Researcher: The target is ketopantoate reductase PanE/ApbA from Sulfobacillus thermosulfidooxidans.

Target sequence: MRIAVRGAGSIGTIVGAYLSAHGVDVELITRNQAQVDALNQFGARITEAIRTVPVPALPPDHMSGTYDLVLLLTKQLRNREVLTHLLGYLGAQTIVCSLQNGIPEAEVAAIVGPQCVIGGSIEFGATGTKPGVSRLTTSLEHLRQYAFQIGE

Starting binder: MSERRIKIKVIVANLIIILINMAGGNEKSFEEQVRSIEELFGDDPEAQELLEKIKAFKSIEDILDYLAELAKA

Predicted structure:
């Protein structure tokens, strides 16, 4: 299964890092070239966990082929531009998972088609401090409420 | 391309949503989130078999390990 994370902000970097650390075929897609360069050179660094994880990153114009799963984590701004560009990389069985907080699944489905869209709500904070660096603000503490631990 | 592969992709996507929501301190319990996934598939026996394994998970590592297993299929 080939997975794209479209949006390499704090949440996208954390998600990509955990998936990559467990051997999942994932790449981060962002227009932020400084983030691309930092991720490819240094890996993903999550400061609260004192952890560095290799994860491939590329700008959108370096995407190739088709993906099995696309995680849509970009901010609401420019959503039509992002989705229109993604169309070129969606196969017949690609699932687009909309994880943008406050974005209706119907807006995504209007561009990429309703049959391939899954929605989700995201409620934790993560803050990017430098290219390739993300800060977990609440995640480890919140996981204790569910008797779960982030992979260590 | 089999319908099974689509079911696996949907389950993987929902497992990722569960991980993100748990990391963010989501109000919904793990059981509620699994039940929502079960409702997507109804009484589909293949999906129910795959989801039954998730009910026994006790850590984020269990979810990530199973997700990685499904992603290789």
């Amino acid at each position: 299964m080939r997975i794209a994370v479209r949006g390499a902000g704090s949440i996208g970097t954390i998600v990509g890092a955990y998936l990559s650390a467990h051997g999942v075929d994932v790449e981060l897609i962002t227009r932020n070239q400084a983030q691309v360069d930092a991720l490819n050179q240094f890996g993903a660094r999550i400061t609260e966990a004192i952890r560095t994880v290799p994860v491939p990153a590329l700008p959108p114009d370096h995407m190739s082929g088709t993906y099995d799963l696309v995680l849509l984590l970009t901010k609401q701004l420019r959503n039509r531009e992002v989705l229109t560009h993604l169309l070129g990389y969606l196969g017949a069985q690609t699932i687009v998972c909309s994880l943008q907080n406050g974005i209706p699944e119907a807006e995504v489905a209007a561009i990429v088609g309703p049959q391939c869209v899954i929605g989700g709500s995201i409620e934790f904070g993560a803050t990017g401090t430098k290219p390739g660096v993300s800060r977990l603000t609440t995640s480890l503490e919140h996981l204790r409420q569910y008797a779960f631990q982030i992979g260590e | 391309m089999s319908e099974r592969r689509i079911k696996i992709k949907v389950i993987v996507a929902n497992l990722i949503i569960i991980l993100i929501n748990m990391a963010g301190g989501n109000e919904k319990s793990f059981e509620e989130q699994v039940r929502s996934i079960e409702e997507l598939f109804g009484d589909d026996p293949e999906a129910q078999e795959l989801l039954e394994k998730i009910k026994a998970f006790k850590s984020i590592e269990d979810i990530l390990d199973y997700l990685a297993e499904l992603a290789k299929a």

Modeller: All structures and outcomes here are model predictions, untested by experiment.

Researcher: Explain what tyrosine in place of the binder's Ile20, with valine in place of Phe57, does to binding.

Modeller: It impairs predicted binding. Ile20 packs against the target's Val15 and Ile122, whereas tyrosine meets Phe124 and hydrogen-bonds to the Glu123 backbone. The binder shifts, losing its hydrogen bond to the target's His22. Position 57 makes no lasting contact, so the ring may fit poorly, though both substitutions could contribute.

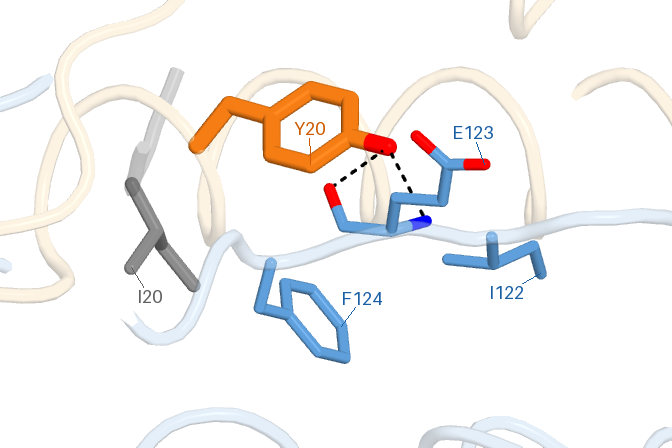
Tyrosine replacing Ile20 near target Ile122, Glu123 and Phe124, with the old side chain gray, the new orange and target residues blue. These views use one predicted model apiece and draw its polar contacts as dashes; a bond that most other predictions lack is treated as absent in the text.

Researcher: What are asparagine in place of Lys9 and tyrosine in place of Met22 likely to do?

Modeller: Likely nothing much. Asn9 gives up lysine's salt bridge to the target's Asp68 but hydrogen-bonds to the Asp68 and Gln93 backbones, perhaps compensating. Tyr22 rests on the target's Tyr146, as methionine does.

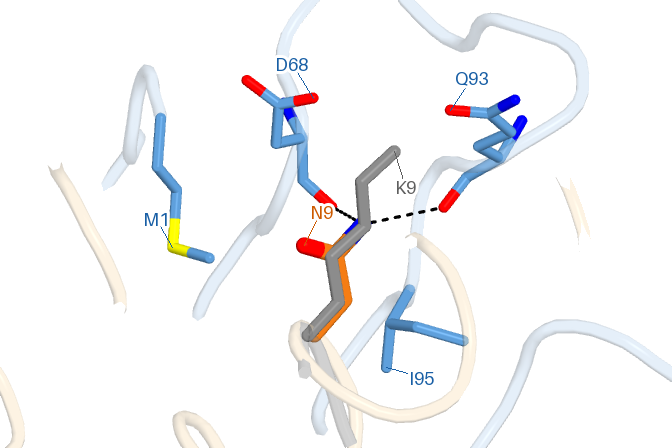
Asparagine replacing Lys9 near target Met1, Asp68, Gln93 and Ile95.

Researcher: Any binding penalty from methionine in place of Lys28 and lysine in place of Leu67?

Modeller: Yes, a large predicted penalty, with no reliable pose. Originally, Lys28's backbone hydrogen-bonds to the target's Tyr146, and Leu67 touches the target's Leu19. Putting a charge against that hydrophobic residue is a plausible cause.

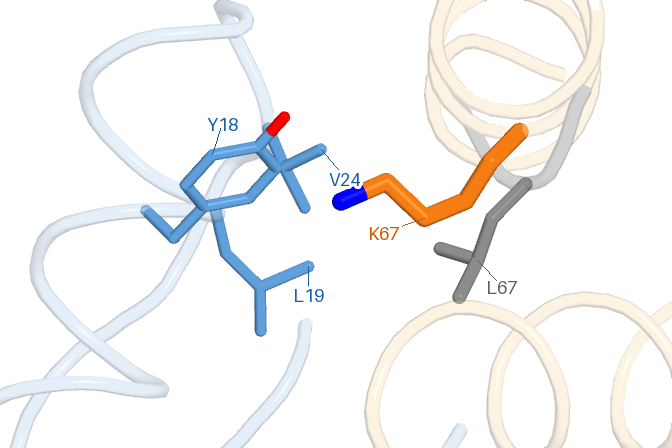
Lysine replacing Leu67 near target Tyr18, Leu19 and Val24.

Researcher: Explain the effect of lysine in place of Met22 and isoleucine in place of Ala68.

Modeller: They weaken predicted binding. Lys22 still lies against the target's Tyr146, but Ile68 loses alanine's contact with the target's His22, as do the binder's Glu61 and Leu64 in the shifted pose. A branched side chain may be too bulky there.

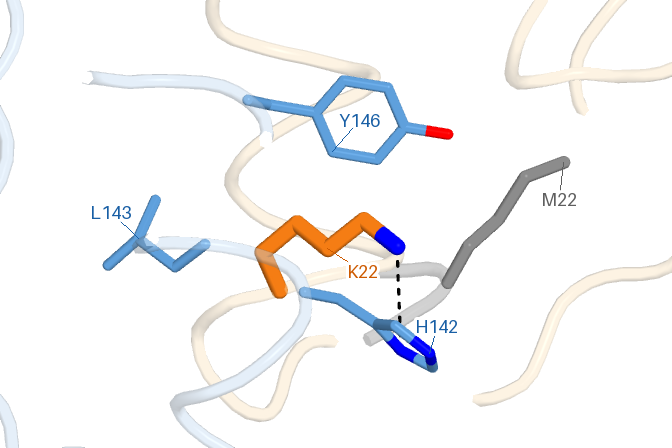
Lysine replacing Met22 near target His142, Leu143 and Tyr146.

Researcher: What should isoleucine in place of both Val10 and Leu67, plus alanine in place of Met22, do?

Modeller: Likely enhance binding, so all three carry forward. The contacts don't explain why: the pose moves, Ile10 only grazes the target's Ile95 and Ile118, where valine packs, and Ala22 lets go of the target's Tyr146. Ile67 keeps the hydrophobic contact with the target's Leu19.

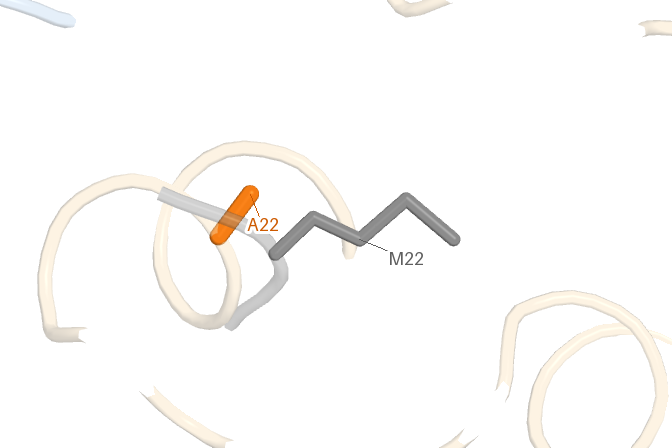
Alanine replacing Met22, with no target residue near enough to draw.

Researcher: Any penalty from tryptophan in place of Ala13 and phenylalanine in place of Leu70?

Modeller: A heavy one is predicted against the best design so far, and no pose is trustworthy. Ala13 sits against Leu69 on a target strand, probably leaving too little room for tryptophan. Leu70 only brushes the target's Met1.

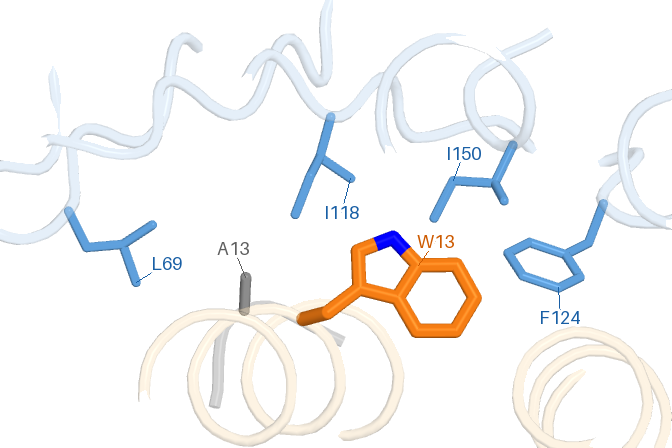
Tryptophan replacing Ala13 near target Leu69, Ile118, Phe124 and Ile150.

Researcher: Explain what proline in place of Lys9, serine in place of Ala13 and arginine in place of Lys28 do.

Modeller: They impair modelled binding. Pro9 loses the salt bridge to the target's Asp68 and hydrogen bond to Gln93, and may distort the binder's first helix. Ser13 moves from the target's Leu69 to Cys97 and Ile118, bringing a hydroxyl into nonpolar surroundings. Position 28 stays clear of the target.

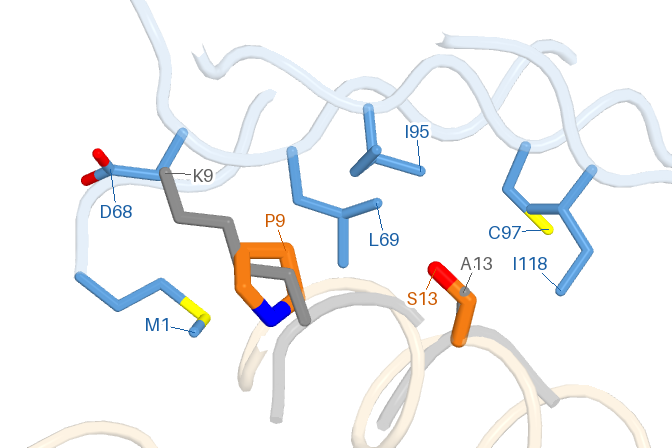
Proline replacing Lys9 and serine replacing Ala13 near target Asp68, Leu69, Cys97 and Ile118.

Researcher: What are leucine in place of both Glu3 and Ala71, and arginine in place of Ser36, likely to do?

Modeller: Likely diminish binding sharply. Leu71 packs on the target's Met1 and Val24 but loses alanine's backbone hydrogen bond with Met1. Arg36 newly bonds to the target's Gly119 backbone, while position 3 stays unengaged. Either larger side chain might drive the accompanying shift in pose.

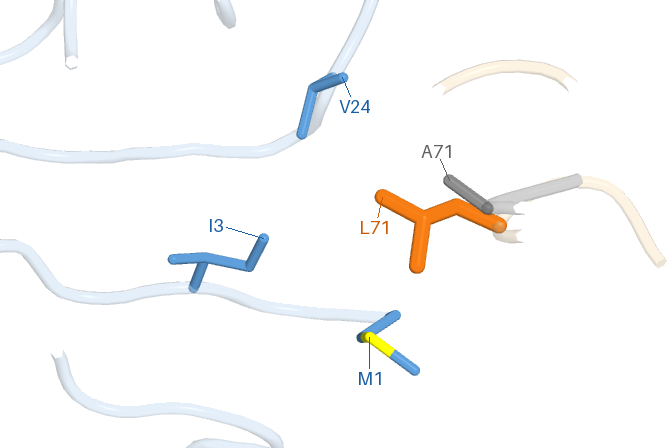
Leucine replacing Ala71 near target Met1, Ile3 and Val24.

Researcher: Any cost from serine in place of the binder's Met1 and aspartate in place of Ser36?

Modeller: None predicted, and no bonus either. Neither position holds onto the target before or after, which probably explains the tolerance.

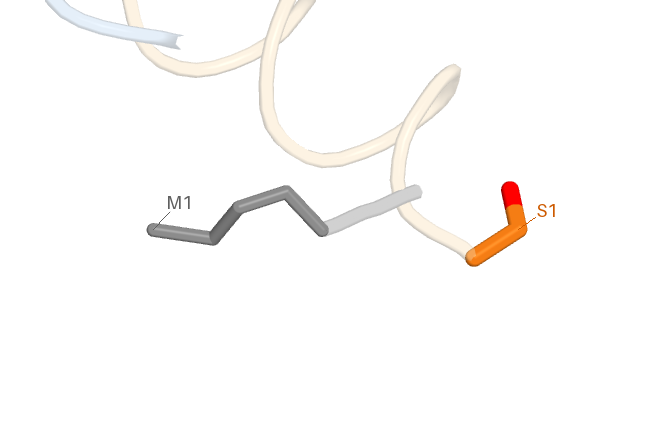
Serine replacing the binder's Met1, with no target residue within drawing range.

Researcher: Explain the effect of leucine in place of Ala23 and asparagine in place of Lys72.

Modeller: They enhance predicted binding, and both are kept. Ala23 hardly reaches the target; in the new pose, leucine packs against its Tyr18, Phe124 and Leu143, plausibly filling a hydrophobic gap. Asn72 hydrogen-bonds to the target's Gly23 backbone, where lysine has no partner. The binder's Asn21 also gains a bond to the target's Glu123 backbone.

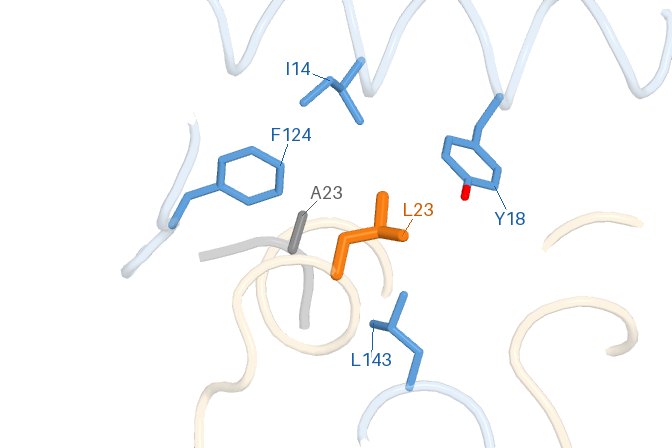
Leucine replacing Ala23 near target Ile14, Tyr18, Phe124 and Leu143.

Researcher: What should arginine in place of Ser2, methionine in place of Ile20 and histidine in place of Asn72 do?

Modeller: Likely little, relative to the best design so far. Met20 keeps the target's Val15 and Ile122 and trades Phe124 for Leu73 and Leu99, suggesting a flexible hydrophobic chain also fits. His72 preserves the bond to the target's Gly23, and position 2 remains free.

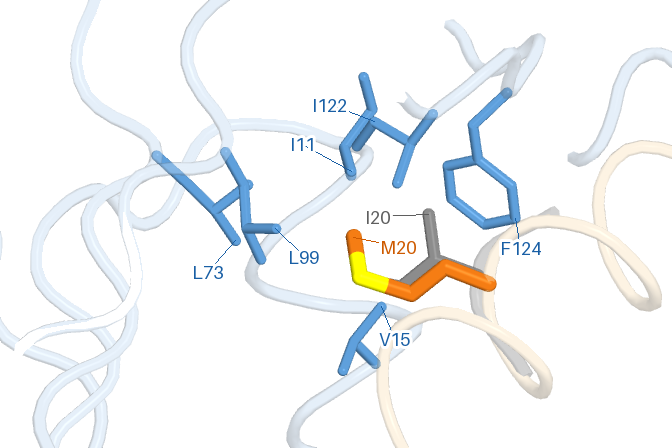
Methionine replacing Ile20 near target Val15, Leu73, Leu99 and Ile122.

Researcher: Any penalty from serine in place of the binder's Met1 and serine in place of Ala68?

Modeller: None; it's a predicted bonus, and both carry forward. Ala68 simply leans on the target's His22, while serine stays small and hydrogen-bonds to its backbone. That seems the likelier source, since Ser1 only loses a glancing contact with the target's Gln93, but the pair isn't separated here.

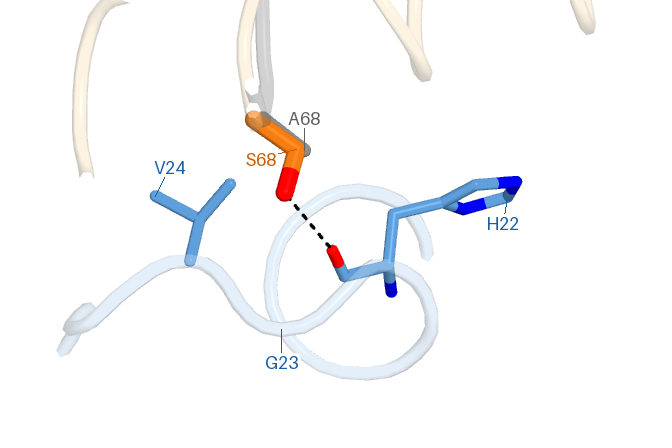
Serine replacing Ala68 near target His22, Gly23 and Val24.

Researcher: Explain what valine in place of Ile20 and isoleucine in place of Leu64 do.

Modeller: They lower predicted affinity. The shorter Val20 keeps the target's Val15 and Ile122 but misses Phe124, perhaps underfilling the site. Ile64 retains leucine's partners, the target's Tyr18 and His22. The binder's Asn21 loses its bond to the target's Ser121 backbone.

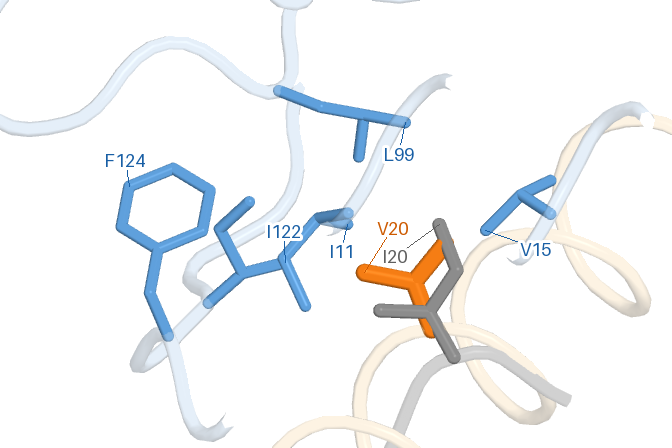
Valine replacing Ile20 near target Val15, Ile122 and Phe124.

Researcher: What are tyrosine in place of Ile20 and glutamine in place of Leu64 likely to do?

Modeller: Likely diminish binding greatly; no dependable pose emerges. Tyrosine may crowd Ile20's site among the target's Val15, Ile122 and Phe124, while polar glutamine may be a poor match for the target's Tyr18 and His22 rings, where leucine packs.

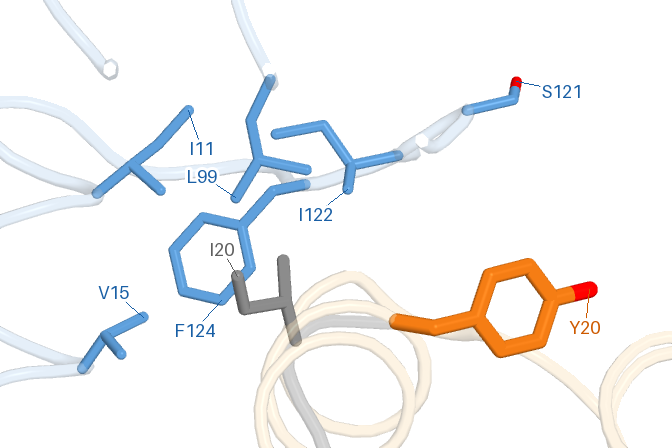
Tyrosine replacing Ile20 near target Val15, Leu99, Ile122 and Phe124.

Researcher: Any penalty from arginine in place of Lys9 and asparagine in place of Ser59?

Modeller: No penalty or bonus is predicted. Arginine keeps the positive charge, the salt bridge to the target's Asp68 and the bond to the Gln93 backbone. Position 59 goes from no steady contact to just skimming the target's Phe148.

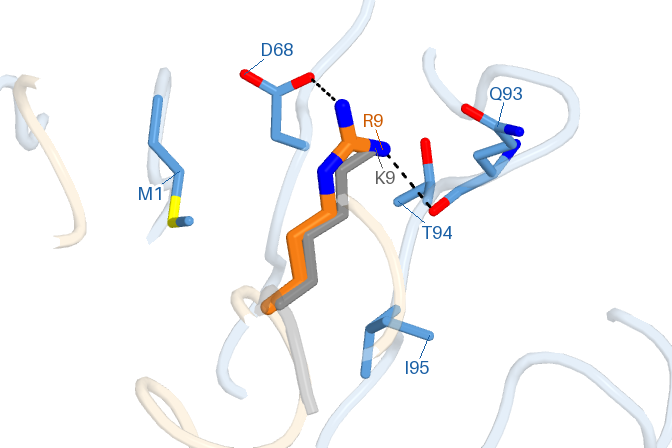
Arginine replacing Lys9 near target Met1, Asp68, Gln93 and Ile95.

Researcher: Explain the effect of valine in place of Ile17 and lysine in place of Leu23.

Modeller: They impair predicted binding. Val17 keeps the target's Leu99 but loses Cys97. Lys23 abandons the target's Tyr18 and Phe124 and only grazes Ile14 as the binder shifts. Both substitutions remove hydrophobic packing, a likely reason for the decline.

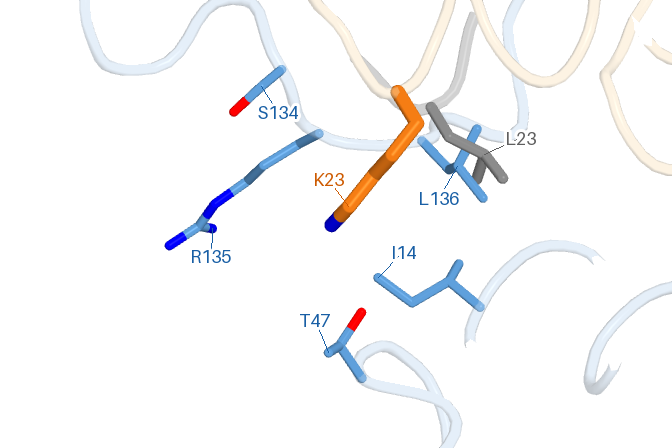
Lysine replacing Leu23 near target Ile14, Thr47, Arg135 and Leu136.

Researcher: What should leucine in place of Ala13, phenylalanine in place of the binder's Leu19 and methionine in place of Leu64 do?

Modeller: Likely diminish binding, despite some new packing. Phe19 reaches the target's Tyr18, and Met64 adds the target's Leu19. But Leu13 loses the target's Leu69, and the binder's Ile17 slips off the target's Cys97. Extra bulk at 13 may push the helix out of place.

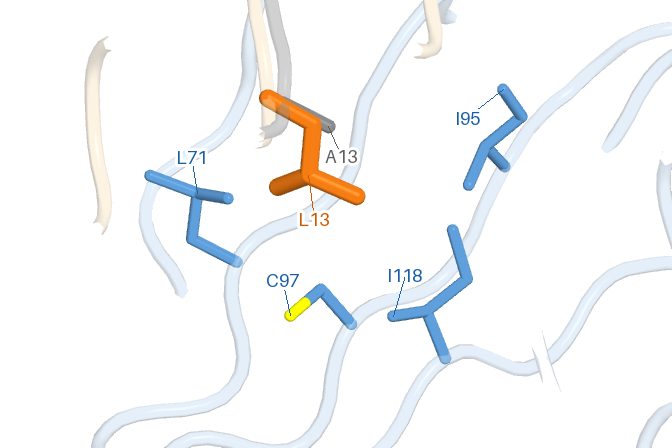
Leucine replacing Ala13 near target Leu71, Ile95, Cys97 and Ile118.

Researcher: Any penalty from tyrosine in place of Ala22 and isoleucine in place of Leu64?

Modeller: Yes, a predicted penalty. Tyr22 packs against the target's Tyr146, Ala147 and Ile150, where alanine barely reaches Leu143. However, Ile64 loses the target's Tyr18, and the binder's Ile67 loses the target's Leu19. Tyr22 is tolerated in an earlier trial and both Ile64 designs fall behind, so isoleucine's branching is the stronger suspect.

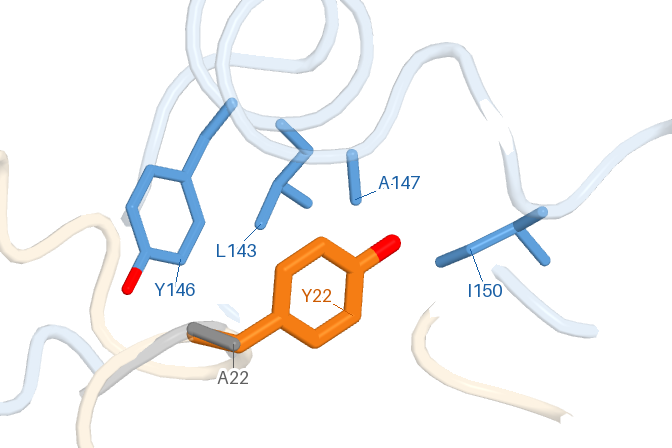
Tyrosine replacing Ala22 near target Leu143, Tyr146, Ala147 and Ile150.

Researcher: Explain what valine in place of Asn21 and tyrosine in place of Asn26 do.

Modeller: They severely impair predicted binding. Asn21 hydrogen-bonds to the target's Ser121 and Glu123 backbones; valine's side chain cannot, and meets Tyr146 in a shifted pose. Position 26 goes from glancing contacts to packing and hydrogen bonding with the target's His142, apparently too little to compensate.

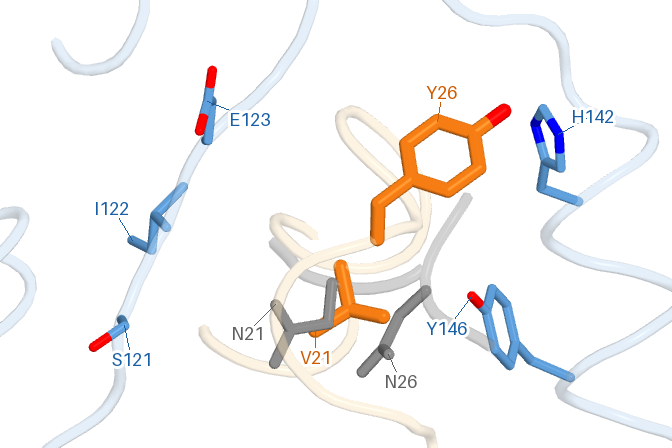
Valine replacing Asn21 and tyrosine replacing Asn26 near target Ser121, Glu123, His142 and Tyr146.

Researcher: Which design is best overall?

Modeller: The one carrying Ser1, Ile10, Ala22, Leu23, Ile67, Ser68 and Asn72. It is predicted to bind far better than the start, with a confidently modelled interface.

Final binder: SSERRIKIKIIVANLIIILINALGGNEKSFEEQVRSIEELFGDDPEAQELLEKIKAFKSIEDILDYISELANA

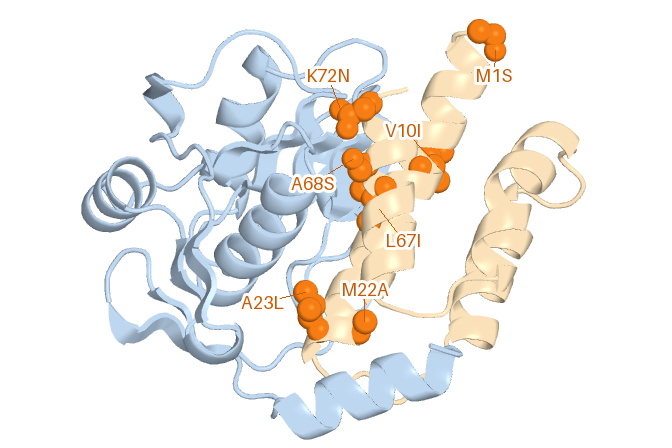
The final complex, with the target pale blue, the binder pale orange and side chains differing from the start as orange spheres.

Researcher: What does this target want from a binder?

Modeller: The predictions favor a closely fitting hydrophobic face on the binder's first helix: small Ala13 against the target's strands, isoleucines at 10, 16 and 17, isoleucine or methionine at 20, and Leu23 against the target's Tyr18 and Phe124. Polar partners flank it, with Asn21 bonding to the target's Ser121 and Glu123 backbones, and lysine, arginine or asparagine at 9 beside the target's Asp68.

On the fourth helix, they favor Leu64 and Ile67 against the target's Tyr18, Leu19 and His22, small residues at 68 and 71, and hydrogen bonds from Glu61, Ser68 and Asn72 to the target's His22 and Gly23.

They disfavor bulk at 13, 68 and 71, tyrosine or valine at 20, lysine at 23 or 67, proline at 9, valine at 21, and replacing Leu64. Since the substitutions come in groups, each single-position preference is an inference.